# A nanobody on an anti-anti-sigma factor, mutation by mutation

Our target is an anti-anti-sigma factor from *Actinomadura*, a member of a protein family that helps bacteria control which genes are read. Our binder is a nanobody of 115 residues. No structure or binding outcome here was measured; all are computed.

Target sequence: MTTGPVLEEQLGQAAELARAAVLVDLAAVEFLDAGGLRVLVRWHLALTRQGVPLVLCGATGRATRAMQITGLDQVLYVRPDIEQAMHWLDHG

Starting nanobody: QVQLQESGGGLVQAGGSLRLSCAASGSDVSLQKMTWYRQAPGKQREWVATMLPGGNTRYASSVEGRFTLSRDNAKNTVYLQMNSLKPEDTAVYYCNLERSFTDYWGQGTQVTVSS

Computed backbone of the complex, before any changes:
């Protein structure tokens, strides 16, 4: 099972509803494969063009490592949990 | 390699204005969280203002209404317009580019507000 199609559907729904920011809780995502990462990057870029920040939280150690190995942590914003993601949106 | 260079600091009388610049290379400021911090002698570094990816801004309560962030994407530069300056705004101002696991900092620019 790949994570790309599930993330694509959820991000599409969030983007239609969101006006201020999109927060994605990855805790429910068992795998974050290359397809899922590409979806996240594509939506980060699209949302940024619309003035909407994207922040991820709750990623597993494996997903975090995958982002670091691929360098996608230089593009995507990942915080440990929802509380820290909300802080990221409001403060320095 | 990401590099940040602050400029625009100086000596100004209370009530005056300054515009700080943070010119970046090695990263696109429009895609990054860009933050100004300041540090007065003997004090801890203090958050001032943040521009989120895409351009939304947040301000510390002590500067809200007086300071304004803006961005010039063609110059890859973020600005902090500081109006109605007070002596308590005296500090070294640092630009920060945040990423998930690392930060980049400029060397700072001194702002001194005399009464």
């Amino acid at each position: 099972m790949t994570t790309g199609p599930v993330l694509e559907e959820q991000l599409g729904q969030a983007a239609e509803l969101a006006r201020a920011a999109v927060l994605v809780d990855l805790a429910a995502v068992e795998f974050l494969d290359a397809g899922g990462l590409r979806v996240l990057v594509r939506w980060h870029l699209a949302l940024t063009r619309q003035g909407v920040p994207l922040v991820l939280c709750g990623a597993t150690g494996r997903a975090t490592r995958a982002m670091q190995i691929t360098g996608l942590d230089q593009v995507l914003y990942v915080r440990p949990d929802i509380e820290q993601a909300m802080h990221w949106l409001d403060h320095g | 390699q990401v590099q940040l260079q602050e400029s625009g600091g100086g000596l100004v009388q209370a009530g005056g204005s300054l515009r700080l610049s943070c010119a970046a290379s090695g990263s696109d400021v429009s895609l990054q969280k860009m933050t100004w911090y300041r540090q007065a002698p003997g004090k801890q570094r203090e958050w001032v203002a943040t521009m989120l990816p895409g351009g939304n801004t947040r301000y510390a309560s002590s500067v809200e209404g007086r300071f304004t962030l803006s961005r010039d994407n063609a110059k890859n530069t973020v600005y902090l317009q500081m109006n109605s300056l007070k002596p308590e705004d005296t500090a070294v101002y640092y630009c920060n580019l945040e990423r998930s696991f690392t930060d980049y900092w400029g060397q700072g620019t001194q702002v001194t507000v005399s009464s």

How does the starting design sit? Numbers run sequentially along each chain, so the nanobody's are not Kabat numbers. In the modelled pose, all three binding loops touch the target. In the first, L31 packs on the target's L45 and T48, while K33 lies against Y77 and W88. In the second, L52 and P53 cover the target's P53, W88 and L89, with P53 also meeting Y77, and R58 forms a salt bridge with D90. In the third, R99 and S100 hydrogen-bond to the target's backbone, and F101 rests on T64, Q68 and D73.

We call the best design so far the parent. A mutant replaces it only when predicted to bind better.

## Y104R

Y104 sits late in the nanobody's third loop and has no steady contact with the target. Is the Y104R mutant a stronger or weaker binder than the parent?

Weaker, by prediction, so the parent stays. R104 finds no steady contact either. The visible change is elsewhere: R58 loses its salt bridge with the target's D90. That fits a weaker interface, though the contacts don't show how position 104 causes it.

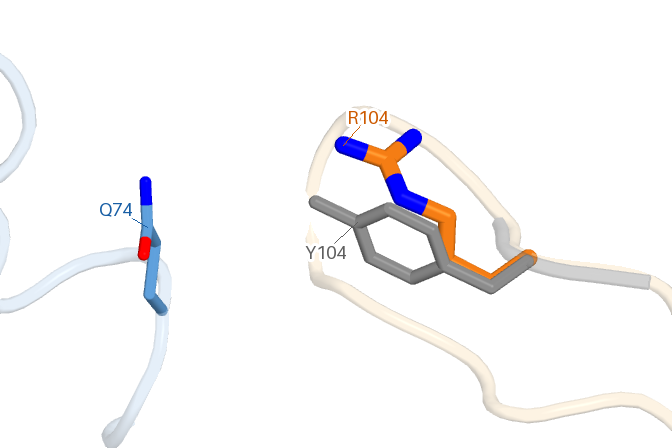
Close-up of Y104R, with the old side chain gray, the new one orange and the target's Q74 blue. These views use one predicted model apiece and draw its polar contacts as dashes; only those that persist from model to model count as bonds in the text.

## R99S

R99, also in the third loop, packs on the target's Q74, and its side chain hydrogen-bonds to that residue's backbone. Suppose we introduce R99S. What happens to binding?

Binding decreases sharply, the model predicts, and the parent is kept. The mutant settles into no pose we can trust, so there are no new contacts to read. A likely reason is reach: serine is much shorter than arginine and probably can't cover Q74 in the same way.

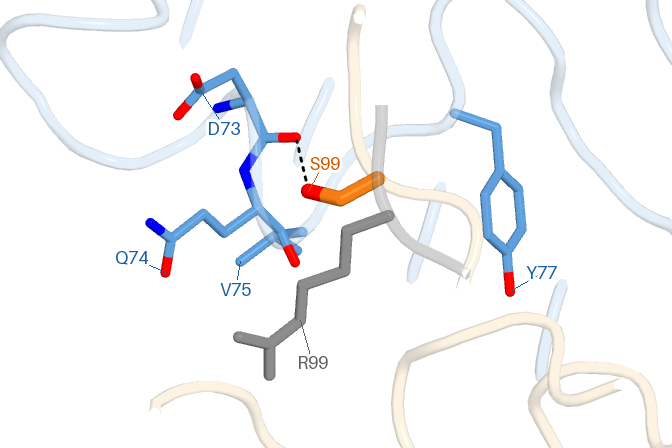
Close-up of R99S, with the target's D73, Q74, V75 and Y77.

## R58K + R99Q + S100T

Now three mutations at once. R58 pairs with the target's D90 and hydrogen-bonds to the backbone of L89. R99 holds Q74, as before. The side chain of S100 hydrogen-bonds to the backbone of L76 and V78. How would you characterise the combined effect on binding?

Favourable: binding is predicted to improve, and this mutant becomes the parent. K58 keeps the salt bridge but loses the bond to L89. Q99 keeps both of R99's contacts. T100 keeps its two bonds, packs on D73 and gains a backbone-to-backbone hydrogen bond there. Perhaps the gain comes from that extra contact with D73, but the three mutations were never separated, so none can claim the credit.

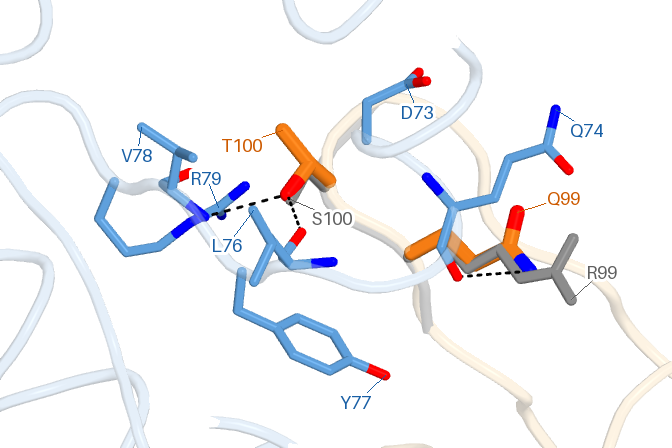
Close-up of S100T and R99Q, with the target's D73, Q74, L76, Y77, V78 and R79.

## F101V

F101 lays its aromatic ring on the target's T64, Q68 and D73. Consider F101V. Does it raise, lower or preserve binding?

It lowers it, and by a large margin in the model's estimate; the parent stands. No reliable placement emerges for V101. Valine is still greasy but much smaller, so it probably leaves part of this patch uncovered.

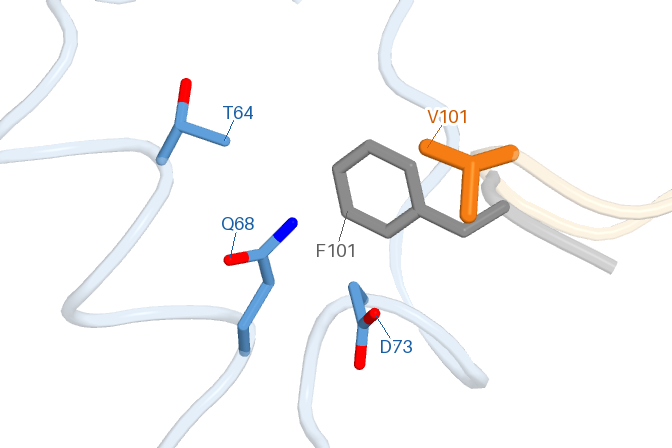
Close-up of F101V, with the target's T64, Q68 and D73.

## L52E

In the second loop, L52 packs on the target's P53, W88 and L89. Does L52E weaken or strengthen the association with the target?

It weakens it severely, according to the prediction, and the parent is unchanged. The model can't place the mutant with confidence. Glutamate brings a negative charge to a largely greasy surface, which likely costs more than it returns.

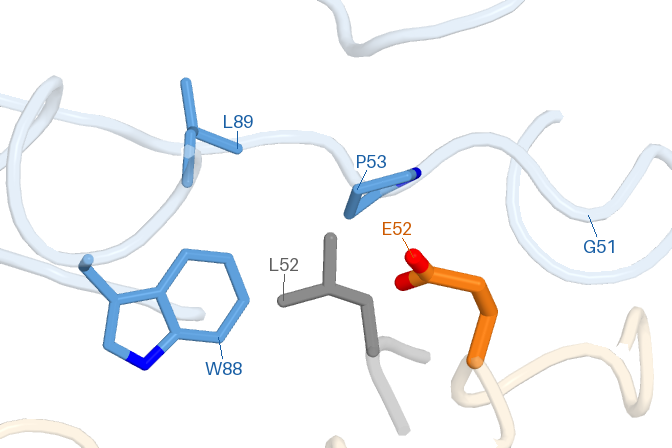
Close-up of L52E, with the target's G51, P53, W88 and L89.

## K33F

K33 does several jobs. Its backbone hydrogen-bonds to the target's Y77, its side chain hydrogen-bonds to the backbone of W88 and H91, and it packs on Y77 and W88. Is the K33F mutant a stronger or weaker binder than the parent?

Much weaker, as modelled, so we keep the parent. The pose is no longer dependable. Phenylalanine could still pack against aromatic neighbours, but its side chain can't form hydrogen bonds, and that is the probable loss.

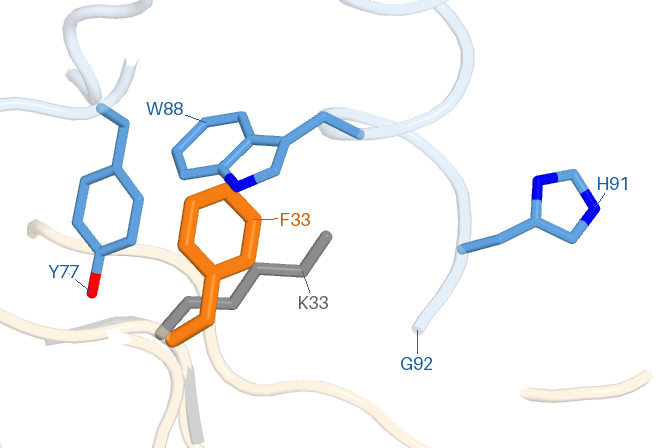
Close-up of K33F, laid onto the earlier design's pose, with the target's Y77, W88, H91 and G92.

## L52F

Back to L52, on the target's P53, W88 and L89, this time keeping the side chain greasy. If we introduce L52F, what happens to binding?

Binding is expected to decrease, though not drastically, and the parent remains. F52 touches the same three residues. Around it, T50 swaps its hydrogen bond from the backbone of G92 to that of H91, K58 gains one to the backbone of L89, and W47 no longer packs on G92. The bulkier ring may be nudging its surroundings, but the contacts alone don't settle the matter.

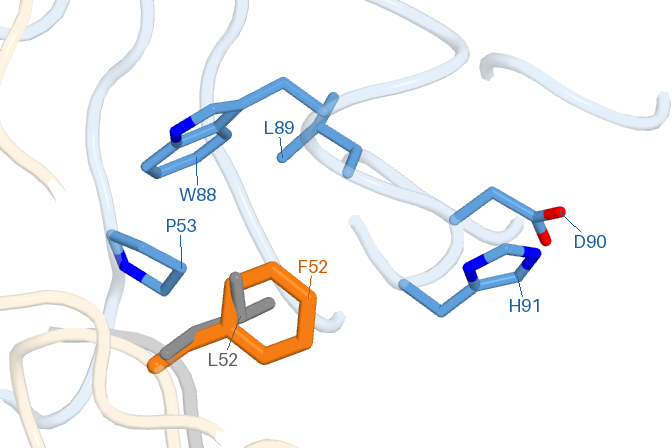
Close-up of L52F, with the target's P53, W88, L89, D90 and H91.

## Q32F + K33H + T100S

In the parent, Q32 hydrogen-bonds to Y77 and to the backbone of Q74. K33 holds Y77, W88 and H91, while T100 meets D73, L76 and V78. How would you characterise the effect of changing all three?

Unfavourable: binding is predicted to suffer badly, and the parent holds its place. No trustworthy pose is left to inspect. Phenylalanine can't replace the hydrogen bonds of Q32's side chain, which may contribute, but this mutant alone can't divide the blame.

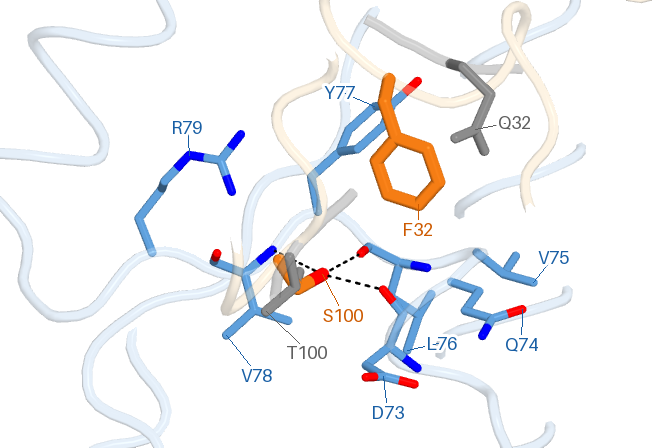
Close-up of T100S and Q32F, with the target's D73, Q74, V75, L76, Y77, V78 and R79.

## T35N

T35 lies at the end of the first loop and only grazes the target's G92. Consider T35N. Does it raise, lower or preserve binding?

It raises it, the model predicts, and the mutant becomes the new parent. Yet N35 also does no more than graze G92. Elsewhere, L31 gains a backbone hydrogen bond to H44, while E98 loses its hydrogen bond to W88. One bond gained and one lost don't explain the improvement, so its cause stays open.

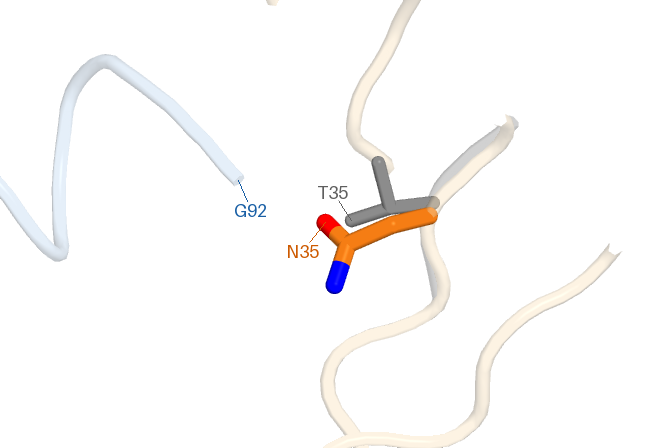
Close-up of T35N, with the target's G92.

## S30Y + L31V + K33H

All three sit in the first loop. S30 brushes T48, L31 packs on L45 and T48 and bonds to H44 through its backbone, and K33 holds Y77, W88 and H91. Does this mutant weaken or strengthen the association with the target?

It weakens it greatly, by the model's reckoning, and the parent survives. The binding pose becomes uncertain. Valine is smaller than leucine and may cover L45 and T48 less well, but with three changes together that is only one candidate.

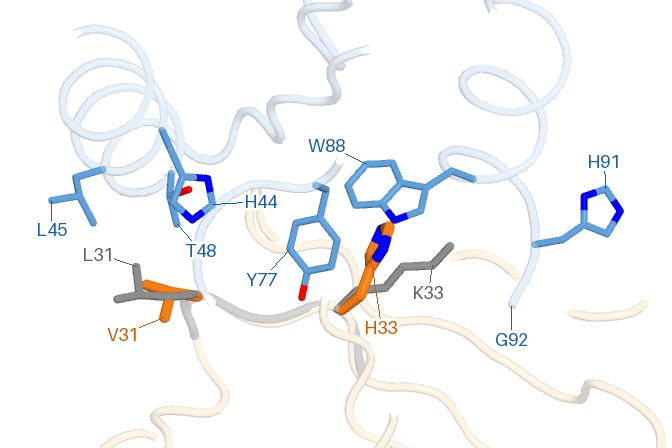
Close-up of K33H and L31V, laid onto the earlier design's pose, with the target's H44, L45, T48, Y77, W88, H91 and G92.

## P53V

The nanobody's P53 packs on the target's Y77 and W88. Is the P53V mutant a stronger or weaker binder than the parent?

Far weaker, in the prediction, and the parent stays put. V53 has no pose worth interpreting. Valine is also greasy, so greasiness alone seems not to be enough here; proline's rigid ring may suit the two aromatic residues better.

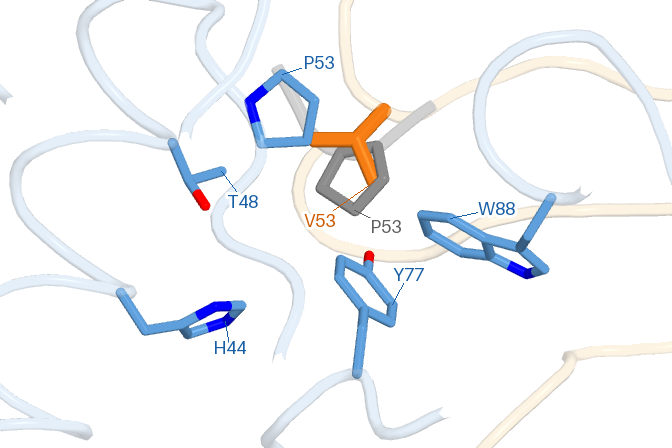
Close-up of P53V, with the target's H44, T48, P53, Y77 and W88.

## L52G + G54L + F101Y

L52 packs on the target's P53, W88 and L89, G54 skims T48 and G51, and F101 covers T64, Q68 and D73. With all three mutations introduced, what happens to binding?

Binding falls steeply, the model suggests, and the parent is retained. Again the model finds no secure arrangement. Glycine has no side chain to fill L52's place, a plausible source of loss, but the shares of G54L and F101Y can't be told apart.

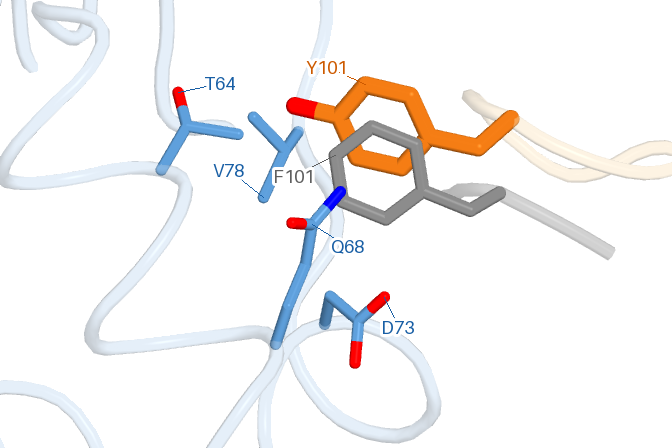
Close-up of F101Y, with the target's T64, Q68, D73 and V78.

## L52F + P53S + G54L

Here three neighbours in the second loop change: L52 on the target's P53, W88 and L89, P53 on Y77 and W88, and G54 beside T48 and G51. How would you characterise the effect?

Strongly unfavourable: predicted binding suffers, and the parent carries on. The pose can't be relied upon. L52F alone cost less in an earlier parent, so the other two mutations, or the combination, probably add to the damage. Small, polar serine is a poor stand-in for proline against aromatic residues.

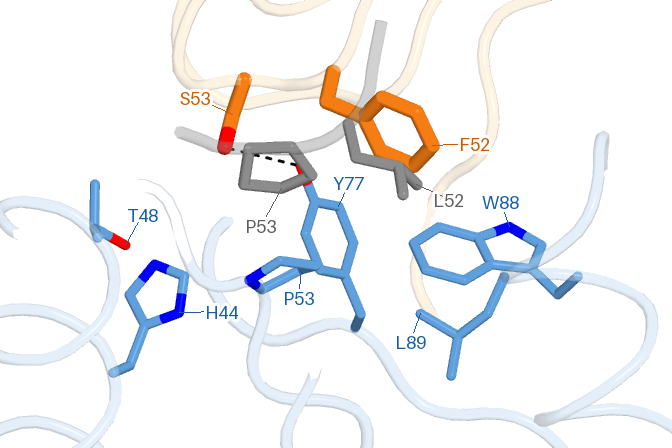
Close-up of P53S and L52F, with the target's H44, T48, P53, Y77, W88 and L89.

## S30A + P53S + F101E

S30 brushes T48, P53 packs on Y77 and W88, and F101 covers T64, Q68 and D73. Consider all three mutations together. Do they raise, lower or preserve binding?

They lower it heavily, on the model's evidence, and the parent is untouched. No convincing pose appears. Glutamate at 101 would put a negative charge near the target's D73, also negative, which may repel it. The individual contributions remain unknown.

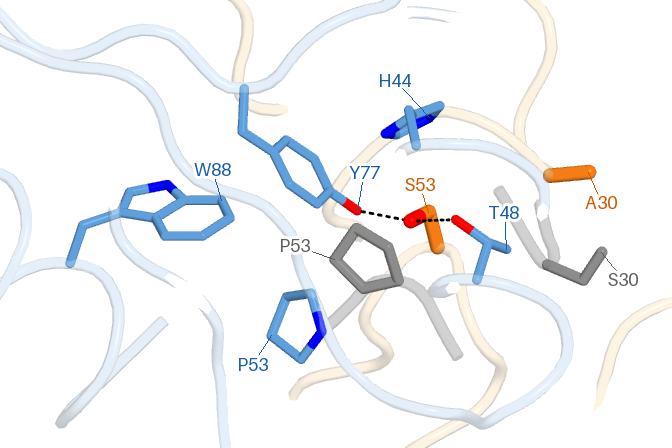
Close-up of P53S and S30A, with the target's H44, T48, P53, Y77 and W88.

## K33H

We have met K33H only in company. Now it stands alone, replacing the lysine that bonds to Y77, W88 and H91. Does it weaken or strengthen the association with the target?

It weakens it profoundly, the model predicts, so the parent remains. No firm pose is found. Histidine can form hydrogen bonds, but it is shorter than lysine and mostly uncharged at neutral pH, so it may not reach the same partners.

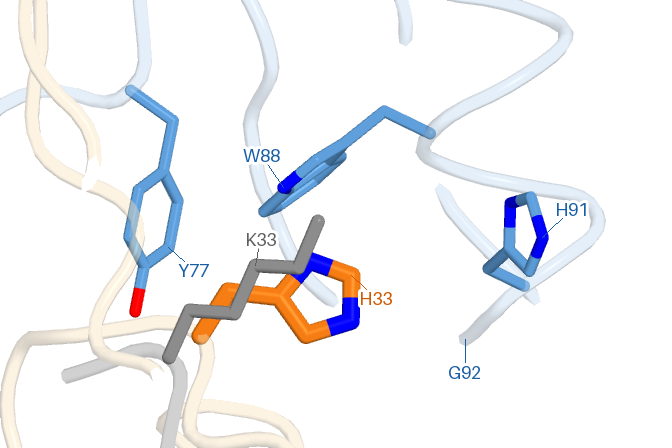
Close-up of K33H, with the target's Y77, W88, H91 and G92.

## K33F, in the newer parent

K33F returns, now alongside N35. K33's contacts with Y77, W88 and H91 are the same as before. Is this mutant a stronger or weaker binder than the parent?

Much weaker once more, by prediction, and the parent is kept. The model again offers no dependable pose. The same inference fits: phenylalanine's side chain can't supply lysine's hydrogen bonds, and T35N doesn't make up for that.

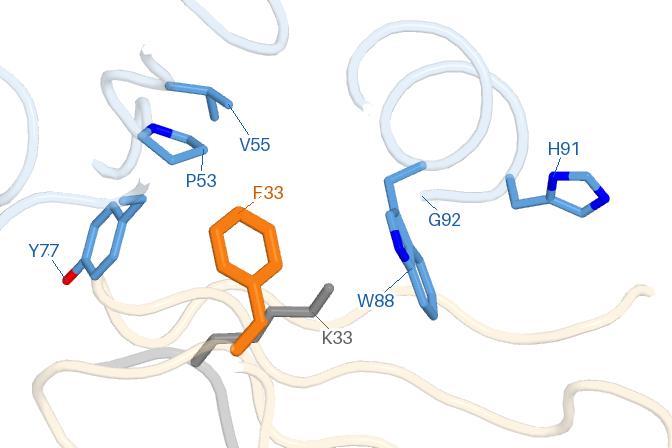
Close-up of K33F, with the target's P53, V55, Y77, W88, H91 and G92.

## Where the parent ends up

The best design carries T35N + R58K + R99Q + S100T, and is predicted to bind far better than the starting nanobody.

Final nanobody: QVQLQESGGGLVQAGGSLRLSCAASGSDVSLQKMNWYRQAPGKQREWVATMLPGGNTKYASSVEGRFTLSRDNAKNTVYLQMNSLKPEDTAVYYCNLEQTFTDYWGQGTQVTVSS

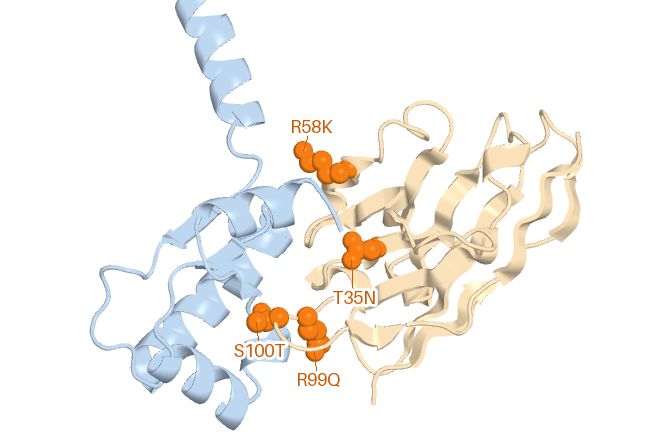
The whole final complex, with the target pale blue, the binder pale orange and the side chains that differ from the start shown as orange spheres.

## What does this target want from a binder?

The predictions favor a lysine at 33, long enough to hydrogen-bond to the backbone of W88 and H91 while lying against Y77 and W88. Phenylalanine and histidine each fail there on their own.

Beside it, they favor a greasy, mid-sized side chain at 52. Leucine does best, phenylalanine costs something, and glutamate costs a great deal. At 53 they favor proline: valine fails alone, and serine appears only in failing combinations.

At 101, a large aromatic side chain should cover T64, Q68 and D73. Valine is too little, while tyrosine and glutamate were tried only alongside other changes, so their own effects are uncertain.

At 99, the side chain should be long and polar enough to reach Q74. Glutamine keeps arginine's contacts, and serine fails. At 58, a positive charge should face D90, a role lysine fills as well as arginine. Threonine at 100 sits in the best design, but its own share is unproven.

What should we avoid? Negative charge at 52, shortened side chains at 99 and 101, and arginine at 104. And we should stay modest: T35N helps in the model without a contact that explains why.